The target is ubiquitin-conjugating enzyme E2 variant 2, from Protostomia.

Target sequence: MASNSYKVPRNFQLLRELEEAEKGCGDGSISWGLLHADDMQLNCWSCLIIGPPGTNFENRVYTLILECGVNYPIEPPSAKFVTKIRMKEVNDQTGVVDLRLLHMQSRSNSSPYSINGVLQEIRNAMTSKENRKLSQPPEGSSF

Starting binder: MKSYDSKISRIIENILRENAEWLKEEFEEEEHGKSPYSKEELIEMLKLTLKYIEKFRNRLGKAVVDELKEEMEELKEEYQ

Modelled complex:
């Protein structure tokens, strides 16, 4: 097909992502849902990542908040960990994720951002050589 | 008494109605050369809207589903 990569409007993208959140996605290693049930603009998302095996994150439950701004999905959501974590890409004091340090579609073949894609890239970064063996804060502690 | 599920259902209905209205307006804009979307892209988004009306049927209720589907089918017939 000549063009399947056009960017849909924000609310079309987020409605799809709400449906995906309800039915589940993938192997259950990540999940997401609306943070507040009165969020009529679908801004804030409570997200969960299960730490990958073979890392110091293994089997730990990480909660994050993603916020999809008015220019989403052209611009990425912001992402901030609630559960304490030690990662190169995450500020030790605030939990804010520096998405520029992730291997996202910022390469030459960019496509629109997605909640699933951002969460998968964060989880993938946990398995990197630099991150997988970092000493981690106490399990379940919060920023 | 409203549950978390009934509040989410209200959000879903509101977003679907906003998407339907946006499609009507954008098809008019496309006819006048003012839309960044092609007619074919708008028809694909209309089909997505129909898909999600059906996927959320149990949250919307029969009356809302029938209204929105009729509205989108009429729009599709007009521009397809």
């Amino acid at each position: 097909m000549a063009s399947n990569s056009y960017k849909v409007p924000r609310n079309f993208q987020l409605l799809r992502e709400l449906e995906e959140a309800e039915k589940g996605c993938g192997d259950g290693s990540i999940s997401w849902g609306l943070l507040h049930a009165d969020d009529m603009q679908l801004n804030c998302w409570s997200c969960l990542i299960i730490g990958p095996p073979g890392t110091n994150f293994e089997n730990r439950v990480y909660t994050l908040i993603l916020e999809c701004g008015v220019n989403y999905p052209i611009e990425p959501p912001s992402a901030k960990f609630v559960t304490k974590i030690r990662m190169k890409e995450v500020n030790d004091q605030t939990g804010v994720v520096d998405l520029r340090l992730l291997h996202m579609q910022s390469r030459s073949n960019s496509s629109p951002y997605s909640i699933n894609g951002v969460l998968q890239e964060i989880r993938n970064a946990m398995t990197s050589k630099e991150n997988r063996k970092l000493s981690q804060p106490p399990e379940g502690s919060s920023f | 008494m409203k549950s978390y599920d009934s509040k989410i259902s209200r959000i879903i209905e509101n977003i679907l109605r906003e998407n339907a209205e946006w499609l009507k307006e954008e098809f008019e804009e496309e006819e006048h050369g003012k839309s960044p979307y092609s007619k074919e892209e708008l028809i694909e988004m209309l089909k997505l809207t129909l898909k999600y009306i059906e996927k959320f049927r149990n949250r919307l209720g029969k009356a809302v589903v029938d209204e929105l589907k009729e509205e989108m089918e009429e729009l599709k017939e007009e521009y397809q």

All structures and binding outcomes here come from computer prediction, and none is measured.

What happens when the binder takes N19R, E44K and M45Q? Its N19 rests on target F12, E44 grazes target Y6, and M45 lies across target Y6, P9 and F12.

Result: The variant ranks far lower than the starting design, which remains the incumbent. R19 reaches target P9 as well as F12, and K44 meets Y6. Q45 hydrogen-bonds to the Y6 backbone but leaves P9 and F12, so a polar group may serve this hydrophobic patch poorly.

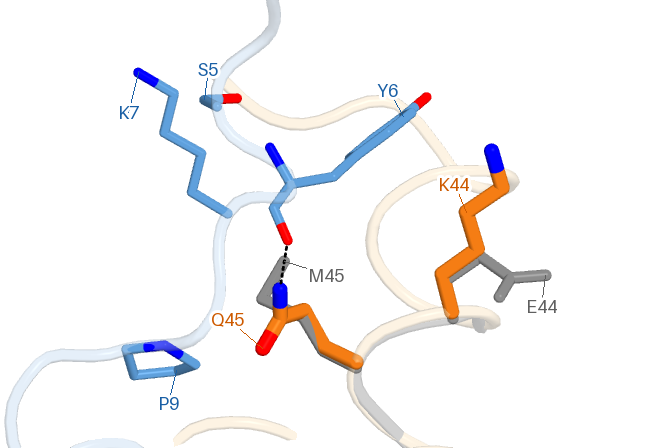
M45Q and E44K near target Y6, K7 and P9, with the old binder laid onto the new pose, old side chains gray, new ones orange and target residues blue. The close-ups each come from a single predicted structure, whose polar contacts are dashed; the discussion ignores those that don't recur across predictions.

How about L16F, L23F and F56P? The two leucines touch target L15 and F12, respectively, and F56 covers target L15 and E19.

Result: This ranks far lower, and the model cannot place the binder reliably. Proline may disrupt the second helix, and the added rings may crowd the first.

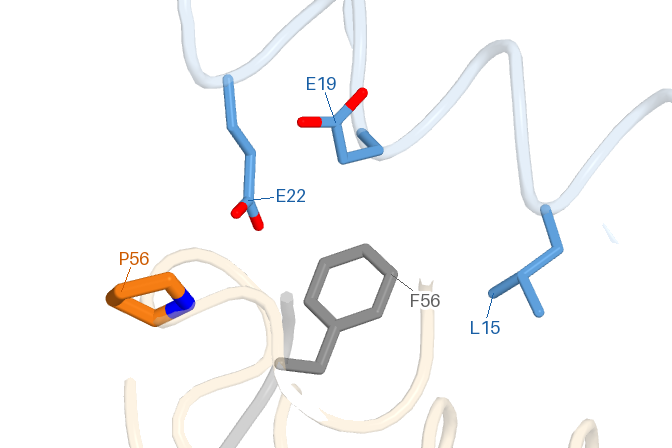
F56P near target L15, E19 and E22, with the variant laid onto the earlier pose.

Suppose the mutations are I8N, N14M and M45V? I8 sits against target L34, N14 against target M40, and M45 against target Y6, P9 and F12.

Result: The ranking falls a long way. N8 leaves target L34 for L18 and E22, hydrogen-bonding to the latter, while M14 stays on M40. V45 only brushes F12, which suggests that valine is too short for this patch.

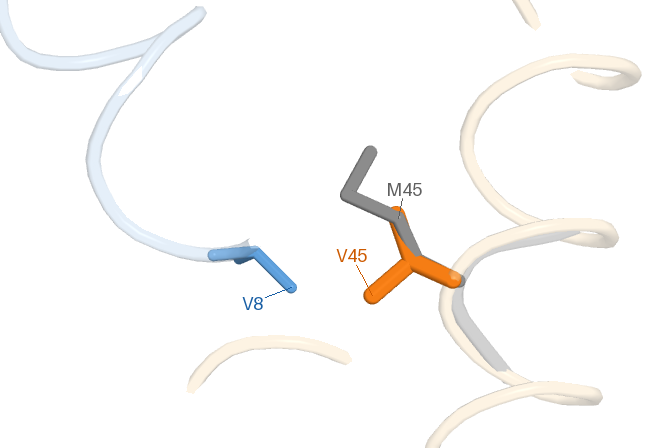
M45V near target V8, with the old binder laid onto the new pose.

What do Y4K, N19K and E41D do together? Y4 hydrogen-bonds to the backbone of target L34 and leans on A37. N19 touches target F12, and E41 touches target Y6.

Result: They rank far lower, with no dependable placement on the target. Losing the tyrosine's contacts or putting a charge beside F12 could each be costly, but the effects cannot be separated.

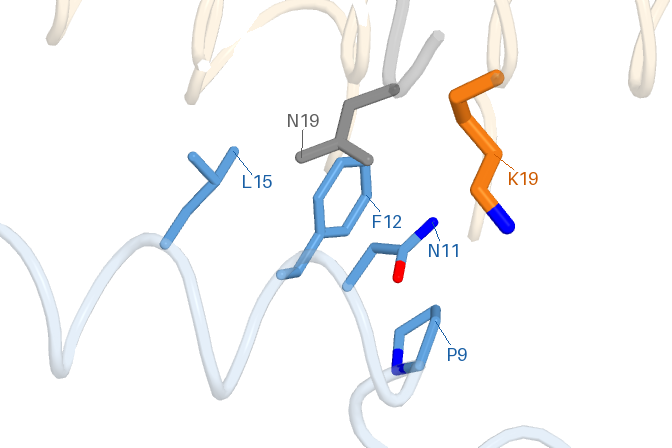
N19K near target P9, N11, F12 and L15.

How does the binder fare with E41V, Y52F and F56W? E41 meets target Y6, Y52 spans target L15, R16 and E19, and F56 shares L15 and E19.

Result: It ranks far below the incumbent. V41 and F52 keep the same partners, but W56 trades target L15 for E22, and binder K55 loses its salt bridge to target E19. The larger ring may fit poorly beside L15.

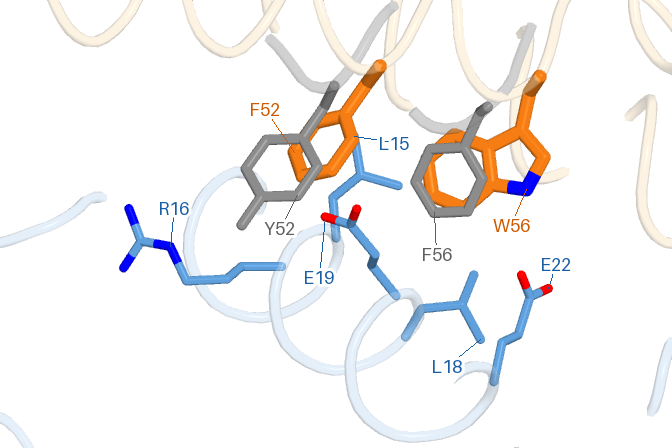
Y52F and F56W near target L15, R16, E19 and E22.

What of I8L, I11L and L16Y? I8 contacts target L34, I11 nestles among target D38, D39, M40 and L42, and L16 touches target L15.

Result: The variant ranks far lower, and its position on the target is uncertain. As with the earlier phenylalanine, a ring at position 16 may be too bulky, though the two new leucines could also matter.

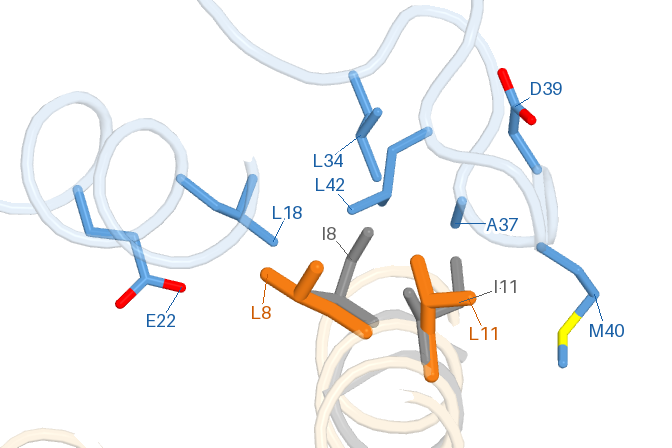
I11L and I8L near target L18, L34, A37, M40 and L42.

Where do K2D, E44D and M45L leave the design? K2 has no lasting contact, E44 skims target Y6, and M45 covers target Y6, P9 and F12.

Result: This variant ranks higher and becomes the incumbent, carrying all three mutations forward. D2 stays clear of the target, D44 still skims Y6, and L45 keeps all three partners. Binder I8 adds target A37, and binder N19 adds target N11. Leucine plausibly covers the hydrophobic patch with less flexibility than methionine, although its contribution is not isolated.

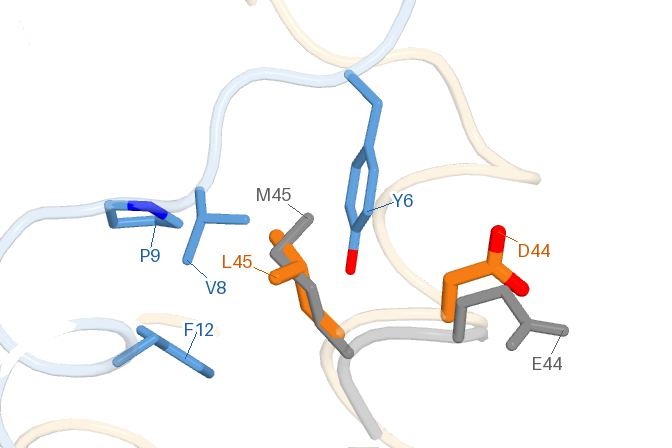
M45L and E44D near target Y6, P9 and F12.

What follows from I15Y, E41D and F56W? I15 sits among target N11, L15 and L42, E41 touches target Y6, and F56 lies over target L15 and E19.

Result: The design ranks much lower. Y15 keeps its partners and hydrogen-bonds to the backbone of target Q41, but binder I11 loses target D38 and D39. D41 stays on Y6, while W56 again exchanges L15 for E22. The larger side chains may disturb the fit more than one hydrogen bond repays.

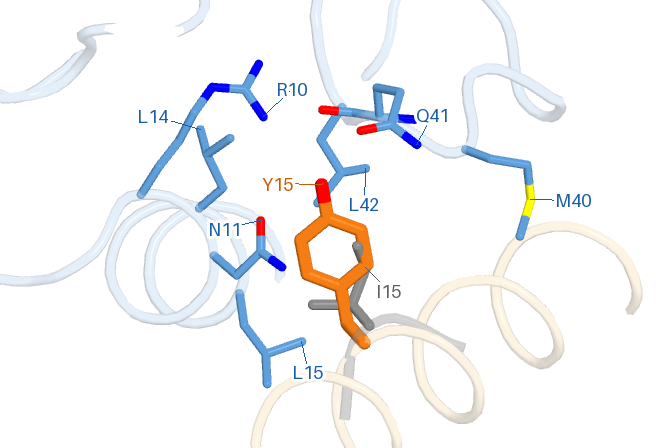
I15Y near target N11, L15, Q41 and L42.

And if the binder takes R10N, L23F and L48W? R10 just reaches target M40, L23 rests on target F12, and L48 lightly touches target F12 and R16.

Result: It ranks lower. N10 remains marginal, F23 stays on F12, and W48 settles against R16. Binder L45 loses target Y6, perhaps because the added bulk shifts the helices.

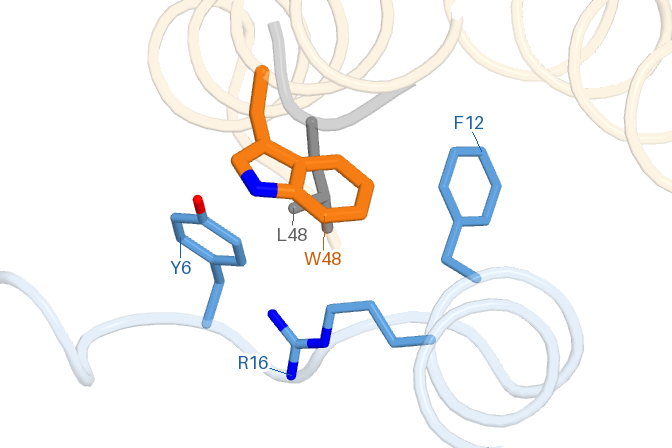
L48W near target Y6, F12 and R16.

What comes of I11T, L48M and Y52L? I11 touches target D38, D39, M40 and L42. L48 grazes target F12 and R16, and Y52 lies against target R16 and E19.

Result: The ranking is higher, so these three mutations join the incumbent. T11 keeps target M40 and hydrogen-bonds to the backbone of A37. M48 sits firmly on F12 and R16, while L52 touches L15, R16 and E19. Binder D44 gains a hydrogen bond to target Y6, although binder K55 loses its salt bridge. A small polar residue seems to suit the acidic loop, and aliphatic chains the target helix, but the credit is shared.

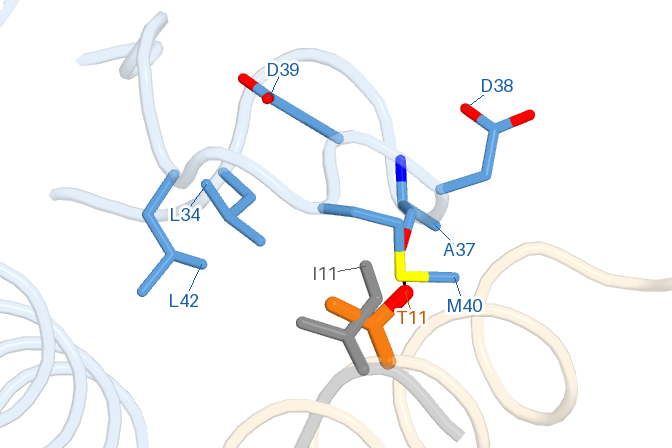
I11T near target A37, D38, D39 and M40.

How do L16T, E18R and F56M compare? L16 touches target L15, E18 brushes target N11, and F56 covers target L15 and E19.

Result: They rank about level, and the incumbent stays. T16 loosens its contact with L15, R18 hydrogen-bonds to the backbone of target M40, and M56 keeps both partners. Small gains and losses may cancel.

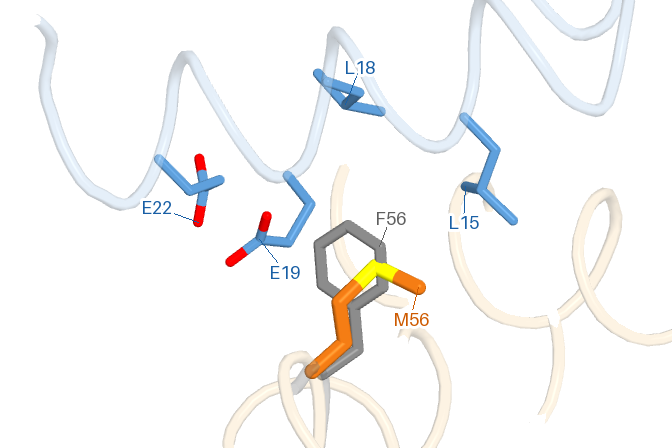
F56M near target L15, L18, E19 and E22.

What happens with L16E, L23F and M48D? L16 contacts target L15, L23 contacts target F12, and M48 spans target F12 and R16.

Result: The variant ranks far lower and adopts a different pose. D48 forms a salt bridge with target R16, but neither E16 nor F23 holds a contact. Acidic groups probably make poor partners for the hydrophobic surface around F12 and L15.

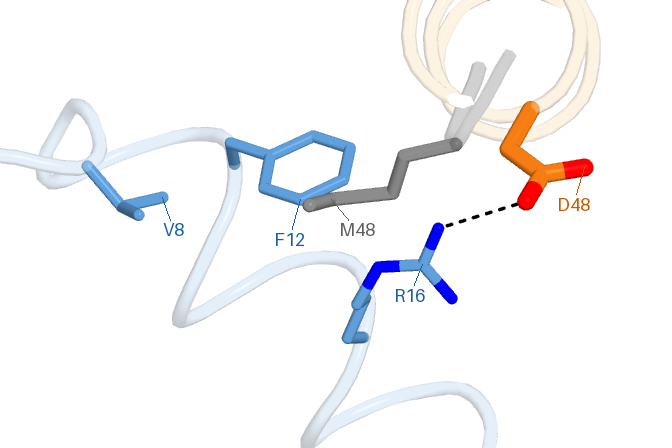
M48D near target V8, F12 and R16.

Where does a variant with N14P, Y37F and F56Y land? N14 touches target M40. Y37 rests on target Y6 and P9 and hydrogen-bonds to the K7 backbone, while F56 meets target L15 and E19.

Result: It lands far lower in the ranking. P14 still touches M40 but may distort the first helix. F37, lacking the hydroxyl, loses the hydrogen bond and also leaves Y6. Y56 abandons its former partners to hydrogen-bond with target E22. Any of these could contribute.

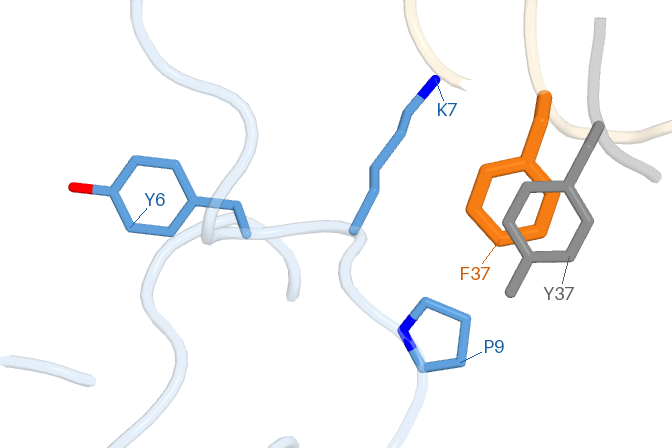
Y37F near target Y6, K7 and P9.

What is the effect of I15T, D44E and T49Q? I15 contacts target L15, M40 and L42, D44 hydrogen-bonds to target Y6, and T49 skims target F12.

Result: The ranking is essentially unchanged, and the incumbent is kept. T15 touches target N11 and L15, E44 meets Y6 without the hydrogen bond, and Q49 remains peripheral. Binder K55 regains its salt bridge to target E19, which may offset the losses.

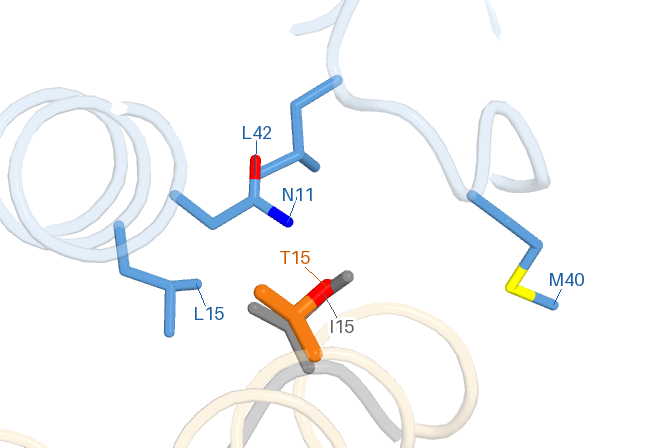
I15T near target N11, L15, M40 and L42.

How about K7R, I8L and F56M? K7 leans on target A37, I8 touches target L18, L34 and A37, and F56 lies on target L15 and E19.

Result: This ranks on a par with the incumbent, which stays. R7 keeps A37, while L8 retains only L34 and M56 only E19. These conservative swaps appear tolerable despite the thinner contacts.

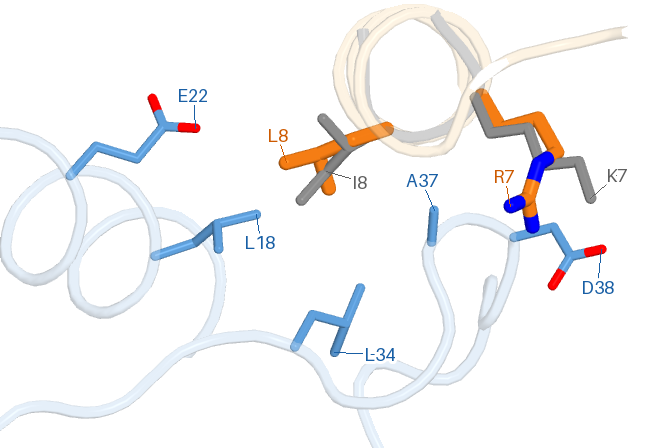
I8L and K7R near target L18, L34, A37 and D38.

What do L23F, E41R and L52F bring? L23 rests on target F12, E41 on target Y6, and L52 on target L15, R16 and E19.

Result: They bring a far lower ranking. F23 keeps F12, and R41 leaves Y6 to hydrogen-bond with the backbone of target K7. F52 trades E19 for F12, while binder N19 loses F12 and binder L16 loses target L15. The two new rings may crowd the area around F12.

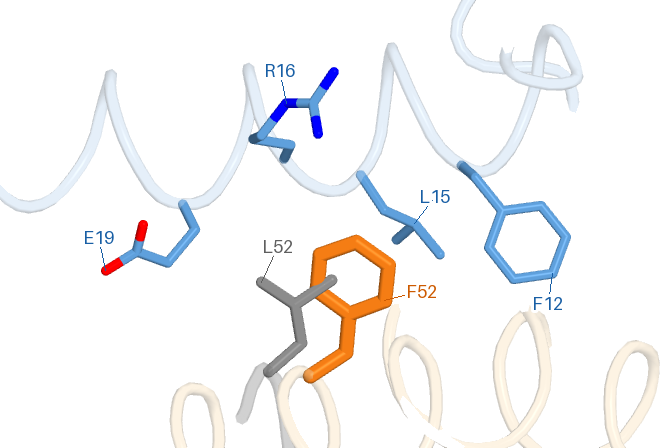
L52F near target F12, L15, R16 and E19.

Suppose the binder takes L16M, N19E and F56M? L16 touches target L15, N19 touches target F12, and F56 touches target L15 and E19.

Result: The variant ranks lower. M16 keeps L15, M56 keeps only E19, and binder E19 hydrogen-bonds to target N11 while still meeting F12. F56M has appeared in two level variants, so suspicion falls on the other mutations, especially the charge beside F12.

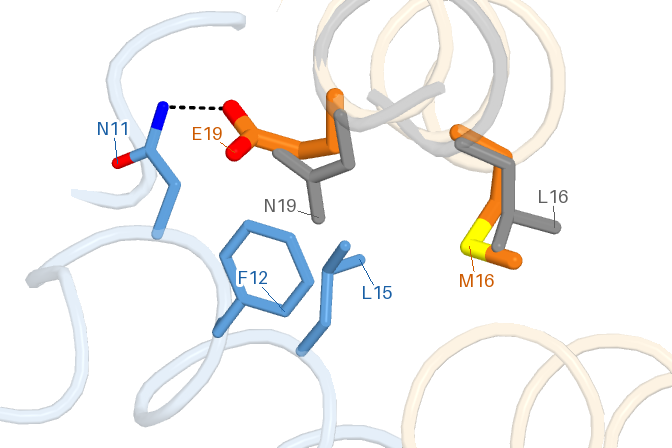
N19E and L16M near target N11, F12 and L15.

What changes with E13T, I15V and R59Y? E13 has no regular target contact, I15 meets target L15, M40 and L42, and R59 forms a salt bridge with target E22.

Result: The ranking holds about even, leaving the incumbent in place. T13 stays out of contact, V15 keeps L15 and L42, and Y59 hydrogen-bonds to E22. That bond may stand in for the salt bridge.

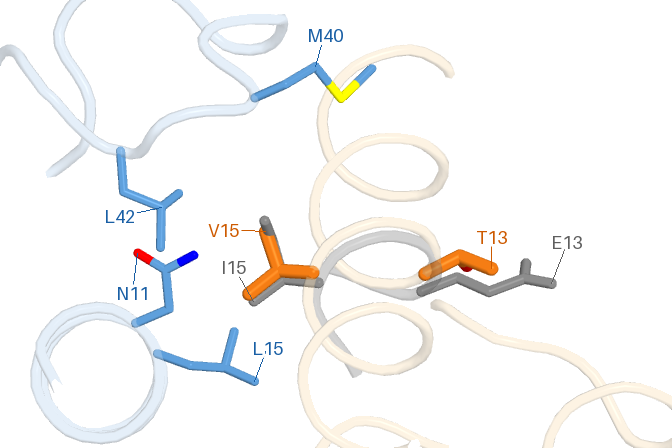
I15V and E13T near target N11, L15, M40 and L42.

The best design overall carries K2D, I11T, E44D, M45L, L48M and Y52L. It ranks higher than the start, and its interface is predicted with confidence.

Final binder: MDSYDSKISRTIENILRENAEWLKEEFEEEEHGKSPYSKEELIDLLKMTLKLIEKFRNRLGKAVVDELKEEMEELKEEYQ

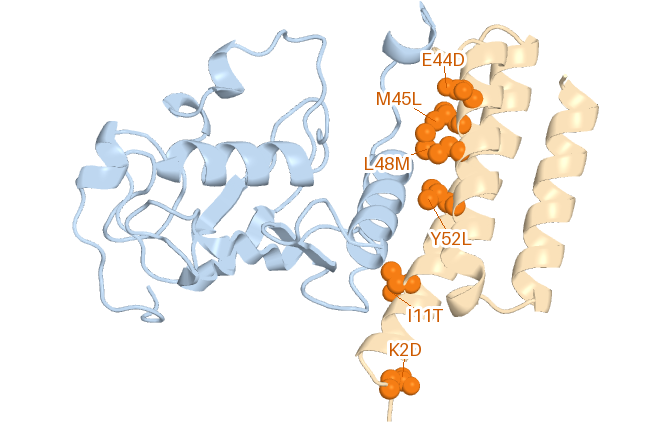
The final complex, with the target pale blue, the binder pale orange and the side chains that differ from the start as orange spheres.

So what does this target want? Since mutations came in groups, the lessons for single positions are inferences. The predictions favor hydrophobic cover for target Y6, P9, F12 and L15, supplied by binder W22, L23, L45, M48, L52 and F56, with methionine also tolerated at 56. Binder I8, I12, I15 and L16 extend that cover over target L15, L18, L34 and L42, and position 15 accepts the smaller valine or threonine.

Around this core, they favor side chains that hydrogen-bond to the target backbone: binder Y4 to L34, T11 to A37 and Y37 to K7. Binder position 59 appears to suit a hydrogen-bond donor for target E22, position 41 a glutamate beside target Y6, and position 19 a neutral asparagine beside target F12.

The predictions disfavor proline in the helices, rings at binder positions 15, 16 and 23, phenylalanine at 52, and tryptophan or tyrosine at 56. They also weigh against charges at 16, 19 and 48, and against short or polar side chains at 45. A new hydrogen bond or salt bridge is not expected to make up for a disturbed hydrophobic core.